The target is a PLAT domain-containing protein from Ignavibacteriota.

Target sequence: MSSFGERVQLFWGSIDGSDGTGGSARETDGFLTVTLSGKDESWTYATAKITSSERGGSEVLGQLTWAYSAQQNFMKHISLTVPVKRGESFHVDWSDKREAKWITARLLWTPLLP

Starting minibinder: GYKRVLIPVPKDDGTVRLKDVQISDSLDIVDVEISPSGNNKILKITTSDGFQITFKGLDFKVELQ

A model of the two together, with the target as the first chain:
Amino acid sequence: MSSFGERVQLFWGSIDGSDGTGGSARETDGFLTVTLSGKDESWTYATAKITSSERGGSEVLGQLTWAYSAQQNFMKHISLTVPVKRGESFHVDWSDKREAKWITARLLWTPLLP
Amino acid sequence: GYKRVLIPVPKDDGTVRLKDVQISDSLDIVDVEISPSGNNKILKITTSDGFQITFKGLDFKVELQ
């Protein structure tokens, strides 16, 4: 019988003007949710790529791409959830080239308990 | 619940920038490493459950939106 365990916020914070990576392996199966949030007001790309390290270190599990947009100056949220096996090493790589923008990344882990 | 952790990062002008990181109450930061990388700094954080987070470029000045 499977059930969801307590959600864990692995990271929430600004990534403006920085490249970053966050990763681990987990002790249970579960779901990783990655959200990028910020204003959609310029020519800057923001990306978050979720990669598994197991099969030779480069299997992409998912990617968020904040492509160029001439959108209104509203807050924008994009997110992706991927399943991750117990013991599978994963990492999330993010990039934001706009030093003056308020882009945040949120990484949530939802365990699936046996 | 969540908690805020403020990590002091020295800047080139001798002042200190506080990096704001929010994690679950059940976690602790067990290691913080600040190292140079060219004209930038690298901040590496490890939490008690083994999650590792790395930021580059923390010595750039922050501009307000």

All structures here are computed, and so is every verdict on whether a change strengthens, weakens or maintains binding; nothing is measured.

The first candidate combines Gln22Leu in binder strand 2 with Leu27Phe in a loop, and predicted binding is reduced. Gln22 makes backbone hydrogen bonds to target Gln9 and Trp12, whereas leucine only rests against Trp12. Phe27 gives up leucine's contact with target Val8 and merely grazes Gln9 and Leu10. The added hydrophobicity apparently does not repay these losses, and the starting design stays the incumbent.

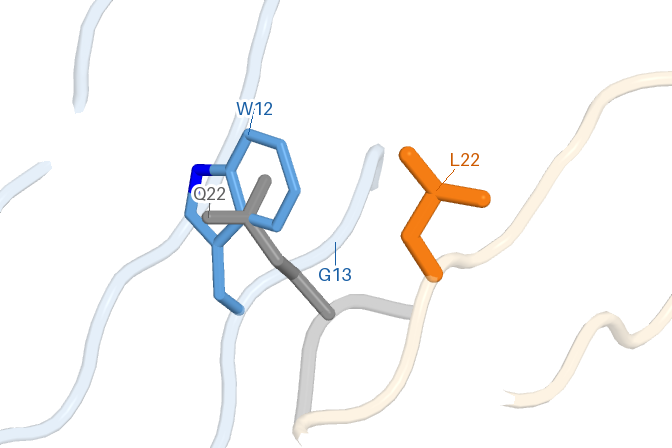
Gln22Leu near target Trp12 and Gly13, with the old binder overlaid on the new pose, the old side chain gray, the new one orange and target residues blue. Here and below, any dashes link polar atoms that lie close in one sampled model; the description keeps to bonds found in a majority of the models.

Ile53Lys and Thr54Leu, both in strand 5, reduce predicted binding sharply. In the incumbent, Ile53 lies against target Phe11 and Trp94, while Thr54 pairs its backbone with target Thr21. The candidate has no reliable pose to inspect, but putting a charge against that aromatic surface is a plausible cause.

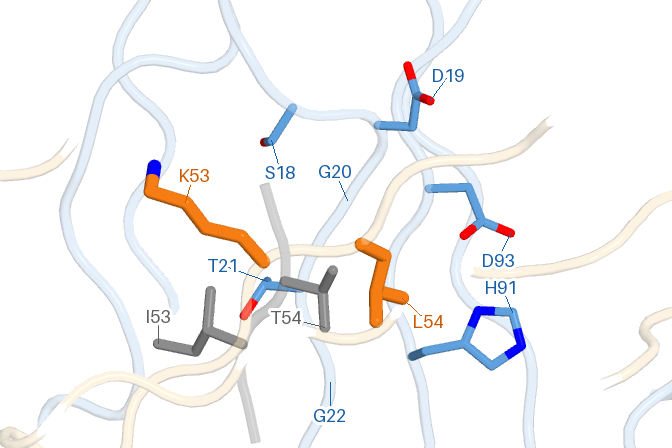
Ile53Lys and Thr54Leu, with target residues including Asp19, Gly20 and Thr21.

With Phe55Leu in strand 5 and Gln65Glu at the C-terminus, predicted binding is essentially unchanged. Leucine keeps the contact with target Trp94 but loses Phe11, and Glu65 no longer settles on target Trp102. Neither lost contact seems essential in this pose. The incumbent stays.

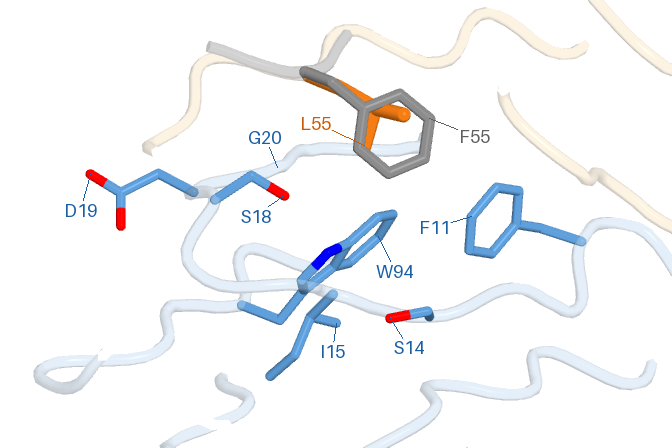
Phe55Leu among target residues including Phe11, Ile15 and Trp94.

Gln52Thr plus Thr54Lys also leaves predicted binding about where it was, and is not kept. These strand 5 residues retain their backbone pairing with target Gly23 and Thr21, respectively, and the lysine adds some packing on Thr21. Main-chain hydrogen bonds can survive quite different side chains, which probably explains the tolerance. It also makes Ile53Lys the likelier culprit earlier, although leucine at 54 is never tested alone.

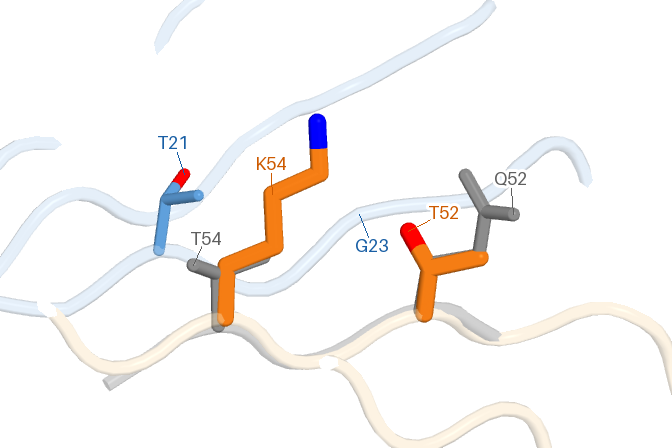
Gln52Thr and Thr54Lys beside target Gly23 and Thr21.

Predicted binding is reduced by Tyr2Lys in strand 1 together with Ile23Val in strand 2. Tyr2 leans on target Gln9 and hydrogen bonds to Arg106, while Ile23 only brushes Gln9 and Leu10. Lysine would remove the ring and bring a positive charge near that arginine, though this is inference, since the candidate's pose is uncertain.

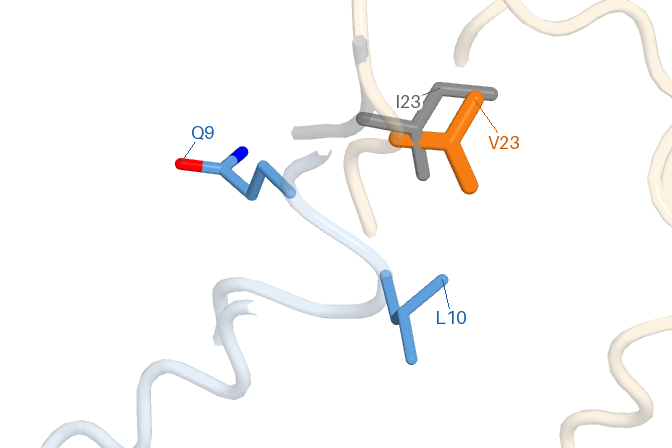
Ile23Val near target Gln9 and Leu10.

Pairing Tyr2Lys with Gln22Lys gives a large reduction in predicted binding, again without a trustworthy pose. The substitutions disturb both the tyrosine's contacts and the strand 2 residue that bonds to target Gln9 and Trp12. Tyr2Lys is common to this candidate and the previous one, which casts suspicion on it without isolating it.

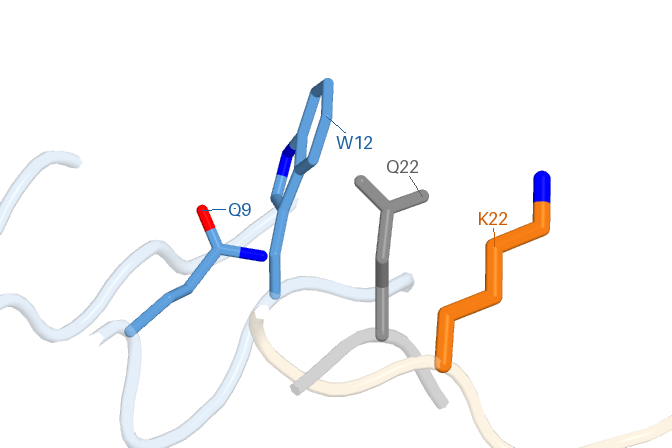
Gln22Lys near target Gln9 and Trp12, with the candidate overlaid on the earlier design's pose.

Next come Asn40Glu in strand 4 and Gln52Glu in strand 5, and predicted binding is improved. Position 40 has no stable target contact before or after, and Glu52 keeps the backbone pairing with target Gly23. The differences appear elsewhere. Binder Arg17 gains a salt bridge to target Asp16, Gln22 pairs with target Ser14, and Ser26 hydrogen bonds to target Gln9, while the salt bridge from binder Asp49 to target Arg26 disappears. The effect looks indirect and cannot be assigned to either glutamate. Both carry forward in the new incumbent.

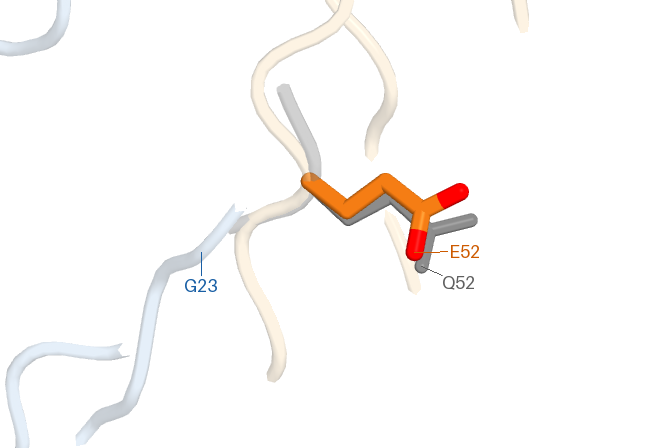
Gln52Glu beside target Gly23.

Lys11Met in strand 1 and Arg17Met in strand 2 leave predicted binding greatly reduced, with no dependable pose. Lys11 is only marginally in touch with target Glu99, but Arg17 makes both a salt bridge and a hydrogen bond to target Asp16. Methionine offers length without charge, which is probably a poor trade beside these acidic loops.

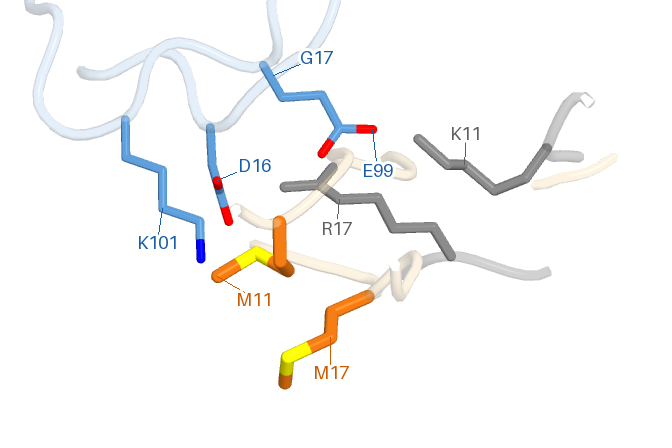
Lys11Met and Arg17Met near target Asp16 and Glu99, with the candidate overlaid on the earlier design's pose.

Predicted binding falls steeply with Lys19Asp and Ser24Tyr, both in strand 2. In this incumbent, Lys19 lies along target Gly17 and Ser18, hydrogen bonding to the Gly17 backbone, and binder Ser24 pairs with target Trp12. Aspartate could be repelled by the target's nearby Asp16 and Asp19, and tyrosine could crowd the paired strands. The pose is too uncertain to distinguish these explanations.

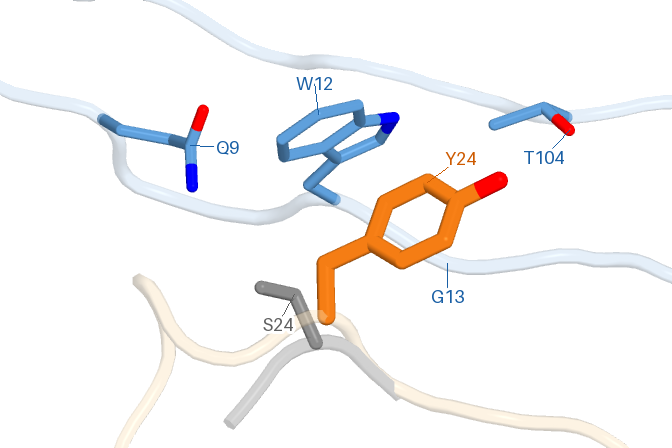
Ser24Tyr near target Gln9 and Trp12, with the candidate overlaid on the earlier design's pose.

For Arg17Ser with Gly50Gln, predicted binding is again much reduced and the placement unreliable. Serine is short and neutral, so it cannot replace the salt bridge to target Asp16. Gly50, in strand 5, sits at the margin of target Gly23 and Ser24, where adding a side chain may also be awkward.

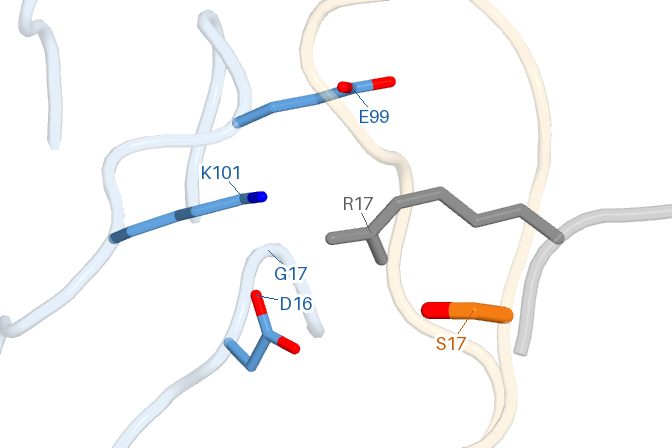
Arg17Ser near target Asp16 and Glu99, with the candidate overlaid on the earlier design's pose.

Pro8Glu and Pro10Tyr, both in strand 1, improve predicted binding by a large margin. Neither position holds a steady target contact before or after, but the pose shifts. Binder Lys19 trades its packing on target Gly17 and Ser18 for salt bridges to Asp16 and Asp19, Tyr2 regains target Gln9, and Gln22 releases target Ser14. Proline lacks the backbone NH that sheet hydrogen bonding requires, so replacing these two may let the binder form a more regular sheet. Their separate contributions are unknown, and this candidate becomes the incumbent.

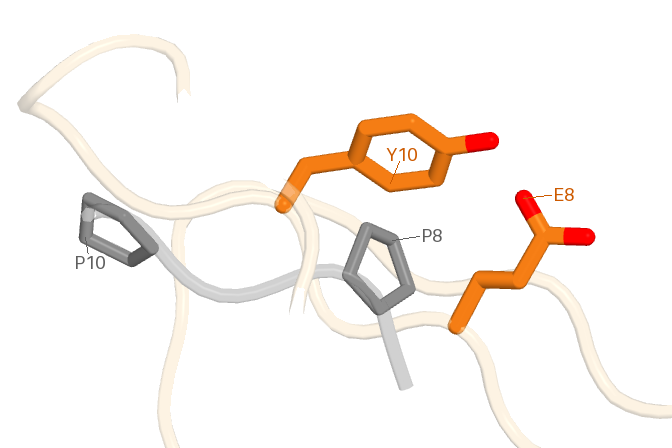
Pro8Glu and Pro10Tyr, with the old binder overlaid on the new pose and no target residue close enough to draw.

Asp20Asn and Gln22Asn in strand 2 bring a large reduction in predicted binding. Position 20 remains at the fringe of target Trp12 and Gly13. Asn22 preserves glutamine's contacts with target Gln9 and Trp12 and even adds a hydrogen bond to the Trp12 backbone. The contacts do not explain this result.

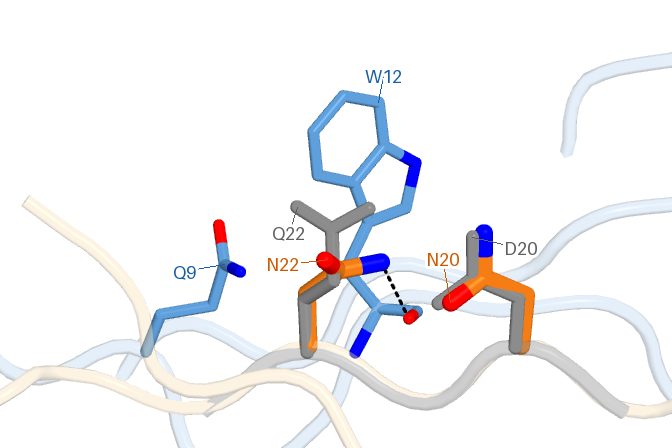
Asp20Asn and Gln22Asn with target Gln9 and Trp12.

When Arg17Tyr is combined with Phe55Asn, predicted binding is strongly reduced. Arg17 now forms salt bridges to target Asp16 and Glu99, and Phe55 rests on target Asp19, but neither replacement keeps a steady contact. Binder Lys19 loses its salt bridges too. New hydrogen bonds elsewhere, including one from Tyr2 to target Arg106, apparently cannot make up for the lost charge pairing and packing.

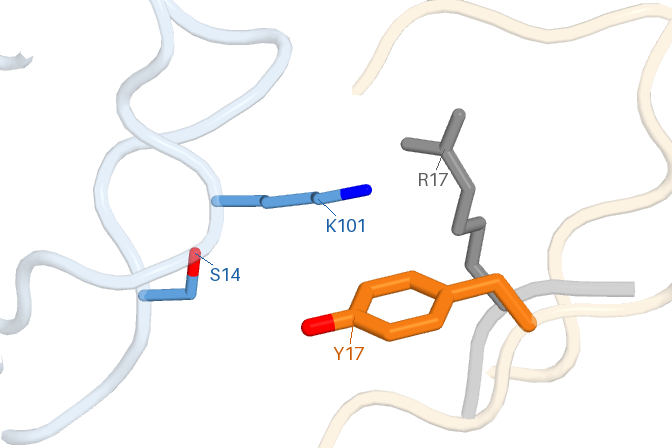
Arg17Tyr near target Ser14 and Lys101, with the old binder overlaid on the new pose.

Arg17Lys with Gln22Lys leaves predicted binding more or less unchanged, so the incumbent holds. Lys17 settles against target Gly17 in place of arginine's salt bridges, and Lys22 reproduces glutamine's contacts with target Gln9 and Trp12. Because lysine is tolerated at 17, while methionine, serine and tyrosine each appear in poorer candidates, positive charge may matter more there than any particular salt bridge.

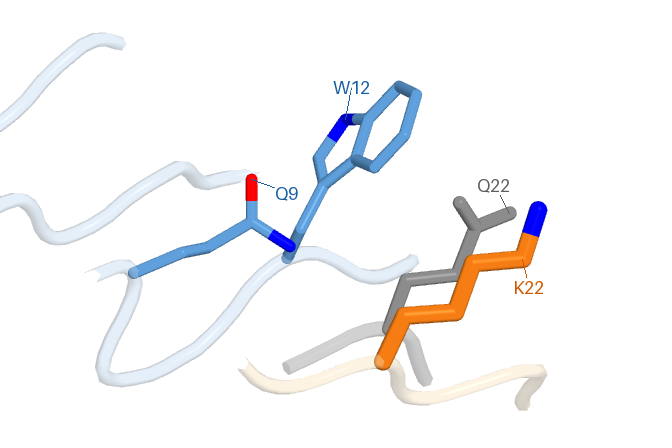
Gln22Lys beside target Gln9 and Trp12.

Lys19Arg and Ser24Asp reduce predicted binding severely. Arginine keeps the salt bridges to target Asp16 and Asp19 and adds further contact with Asp16. Asp24 still touches target Val8 and pairs with Gln9, but loses serine's additional hydrogen bond to the Gln9 backbone. A carboxylate cannot donate that bond as a hydroxyl can, making Ser24Asp the more plausible cause, though it is not tested alone.

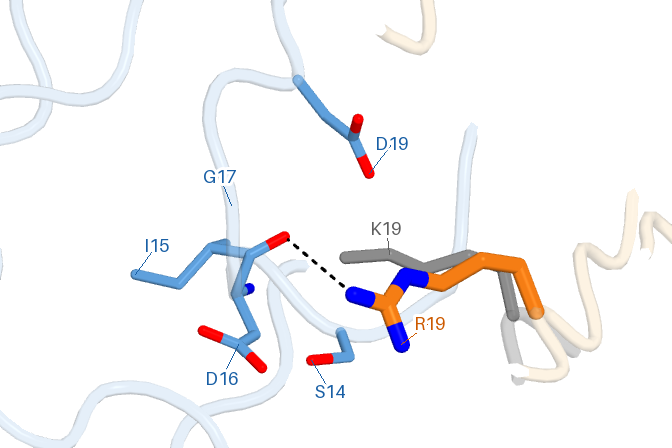
Lys19Arg beside the target segment containing Asp16, Gly17 and Asp19.

Predicted binding is reduced with Leu27Val and Glu52Gln. The shorter valine loses leucine's packing on target Val8 and Leu10, while Gln52 keeps the backbone pairing, now with target Gly22, and adds a hydrogen bond to target Ser24. The pose also moves, separating binder Val21 from target Phe11 and breaking the salt bridge from Lys19 to target Asp16. Lost hydrophobic packing is a reasonable explanation, but the charge at 52 may contribute.

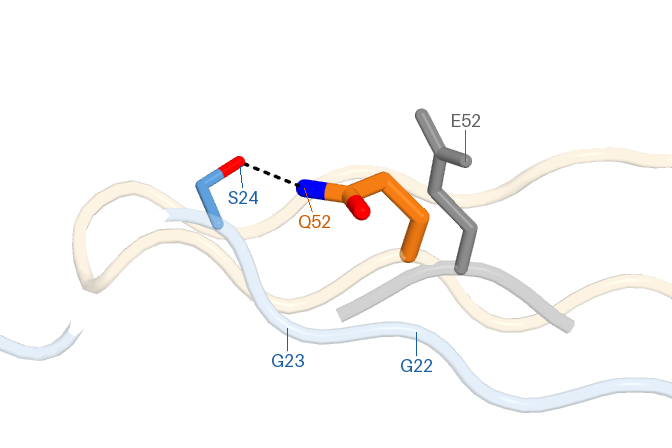
Glu52Gln beside target Gly22, Gly23 and Ser24.

Val21Leu in strand 2 and Gly50Pro in strand 5 produce a steep drop in predicted binding. Leucine retains valine's contact with target Phe11 and also reaches Gly13. Proline, however, loses the backbone hydrogen bonds that Gly50 makes with target Ser24. Its missing NH and rigid ring suit this strand pairing poorly, so it is the stronger suspect.

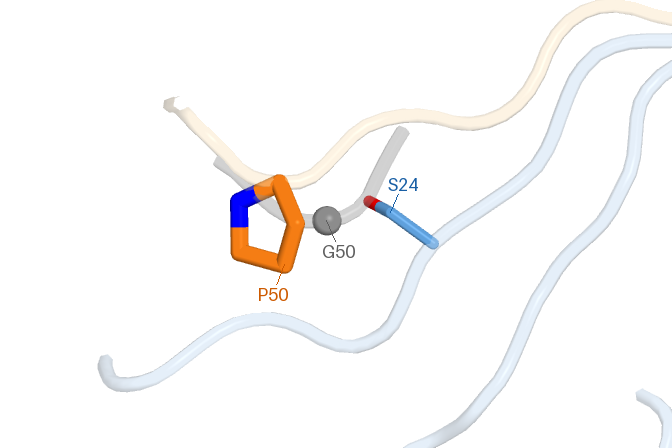
Gly50Pro beside target Ser24.

With Gln22Val and Ser24Met, predicted binding is greatly reduced. Val22 maintains the contacts with target Gln9 and Trp12, but Met24 leans onto Trp12, abandoning both target Val8 and the hydrogen bonds to Gln9. Binder Gly50 also loses its pairing with target Ser24. A bulky residue at binder position 24 seems to unsettle the strand pairing, although valine may share the blame.

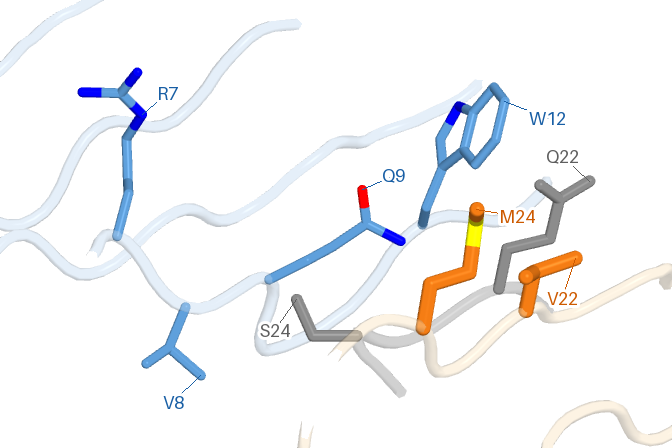
Gln22Val and Ser24Met with target Arg7, Val8, Gln9 and Trp12.

The best design overall carries Pro8Glu, Pro10Tyr, Asn40Glu and Gln52Glu. Its predicted binding is greatly improved over the start, and its interface is modelled with confidence.

Final sequence: GYKRVLIEVYKDDGTVRLKDVQISDSLDIVDVEISPSGNEKILKITTSDGFEITFKGLDFKVELQ

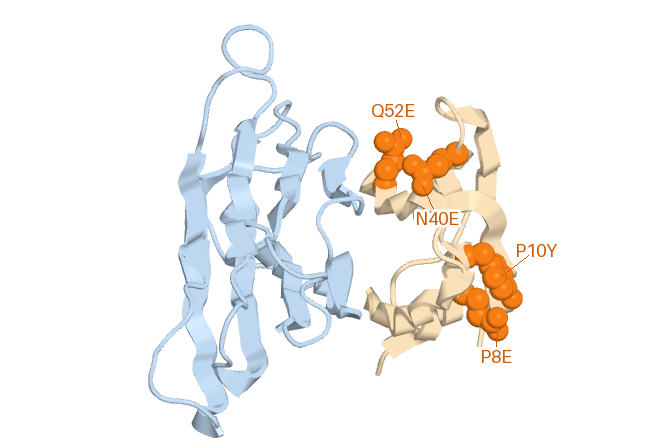
The final complex, with the target pale blue, the binder pale orange and side chains that differ from the start as orange spheres.

The predictions favor a binder that pairs backbones with two stretches of this target. Binder residues 22 and 24 engage target Gln9 and Trp12, while 50, 52 and 54 follow target Ser24, Gly22 and Gly20. Small residues look best at two of these positions, serine at 24 and glycine at 50. Position 22 accommodates glutamine or lysine, and 52 and 54 accepted other polar side chains in the starting pose.

The modelled hydrophobic contacts come from binder Val21 and Ile53 on target Phe11, Leu27 on target Val8 and Leu10, and Phe51, never varied here, among target Leu10, Phe90 and Leu107. Tyr2 on target Gln9 and a nonpolar residue at 55 also appear worth keeping. Positive charge is favored at binder positions 17 and 19, facing target Asp16, Asp19 and Glu99, while binder Asp49 complements target Arg26.

The predictions argue against uncharged residues at 17, an acid at 19, lysine at 2 or 53, bulk or negative charge at 24, and proline at 50, with the caveat that every substitution had a partner. They also favor replacing the prolines at 8 and 10 together, even though neither position holds a steady contact with the target.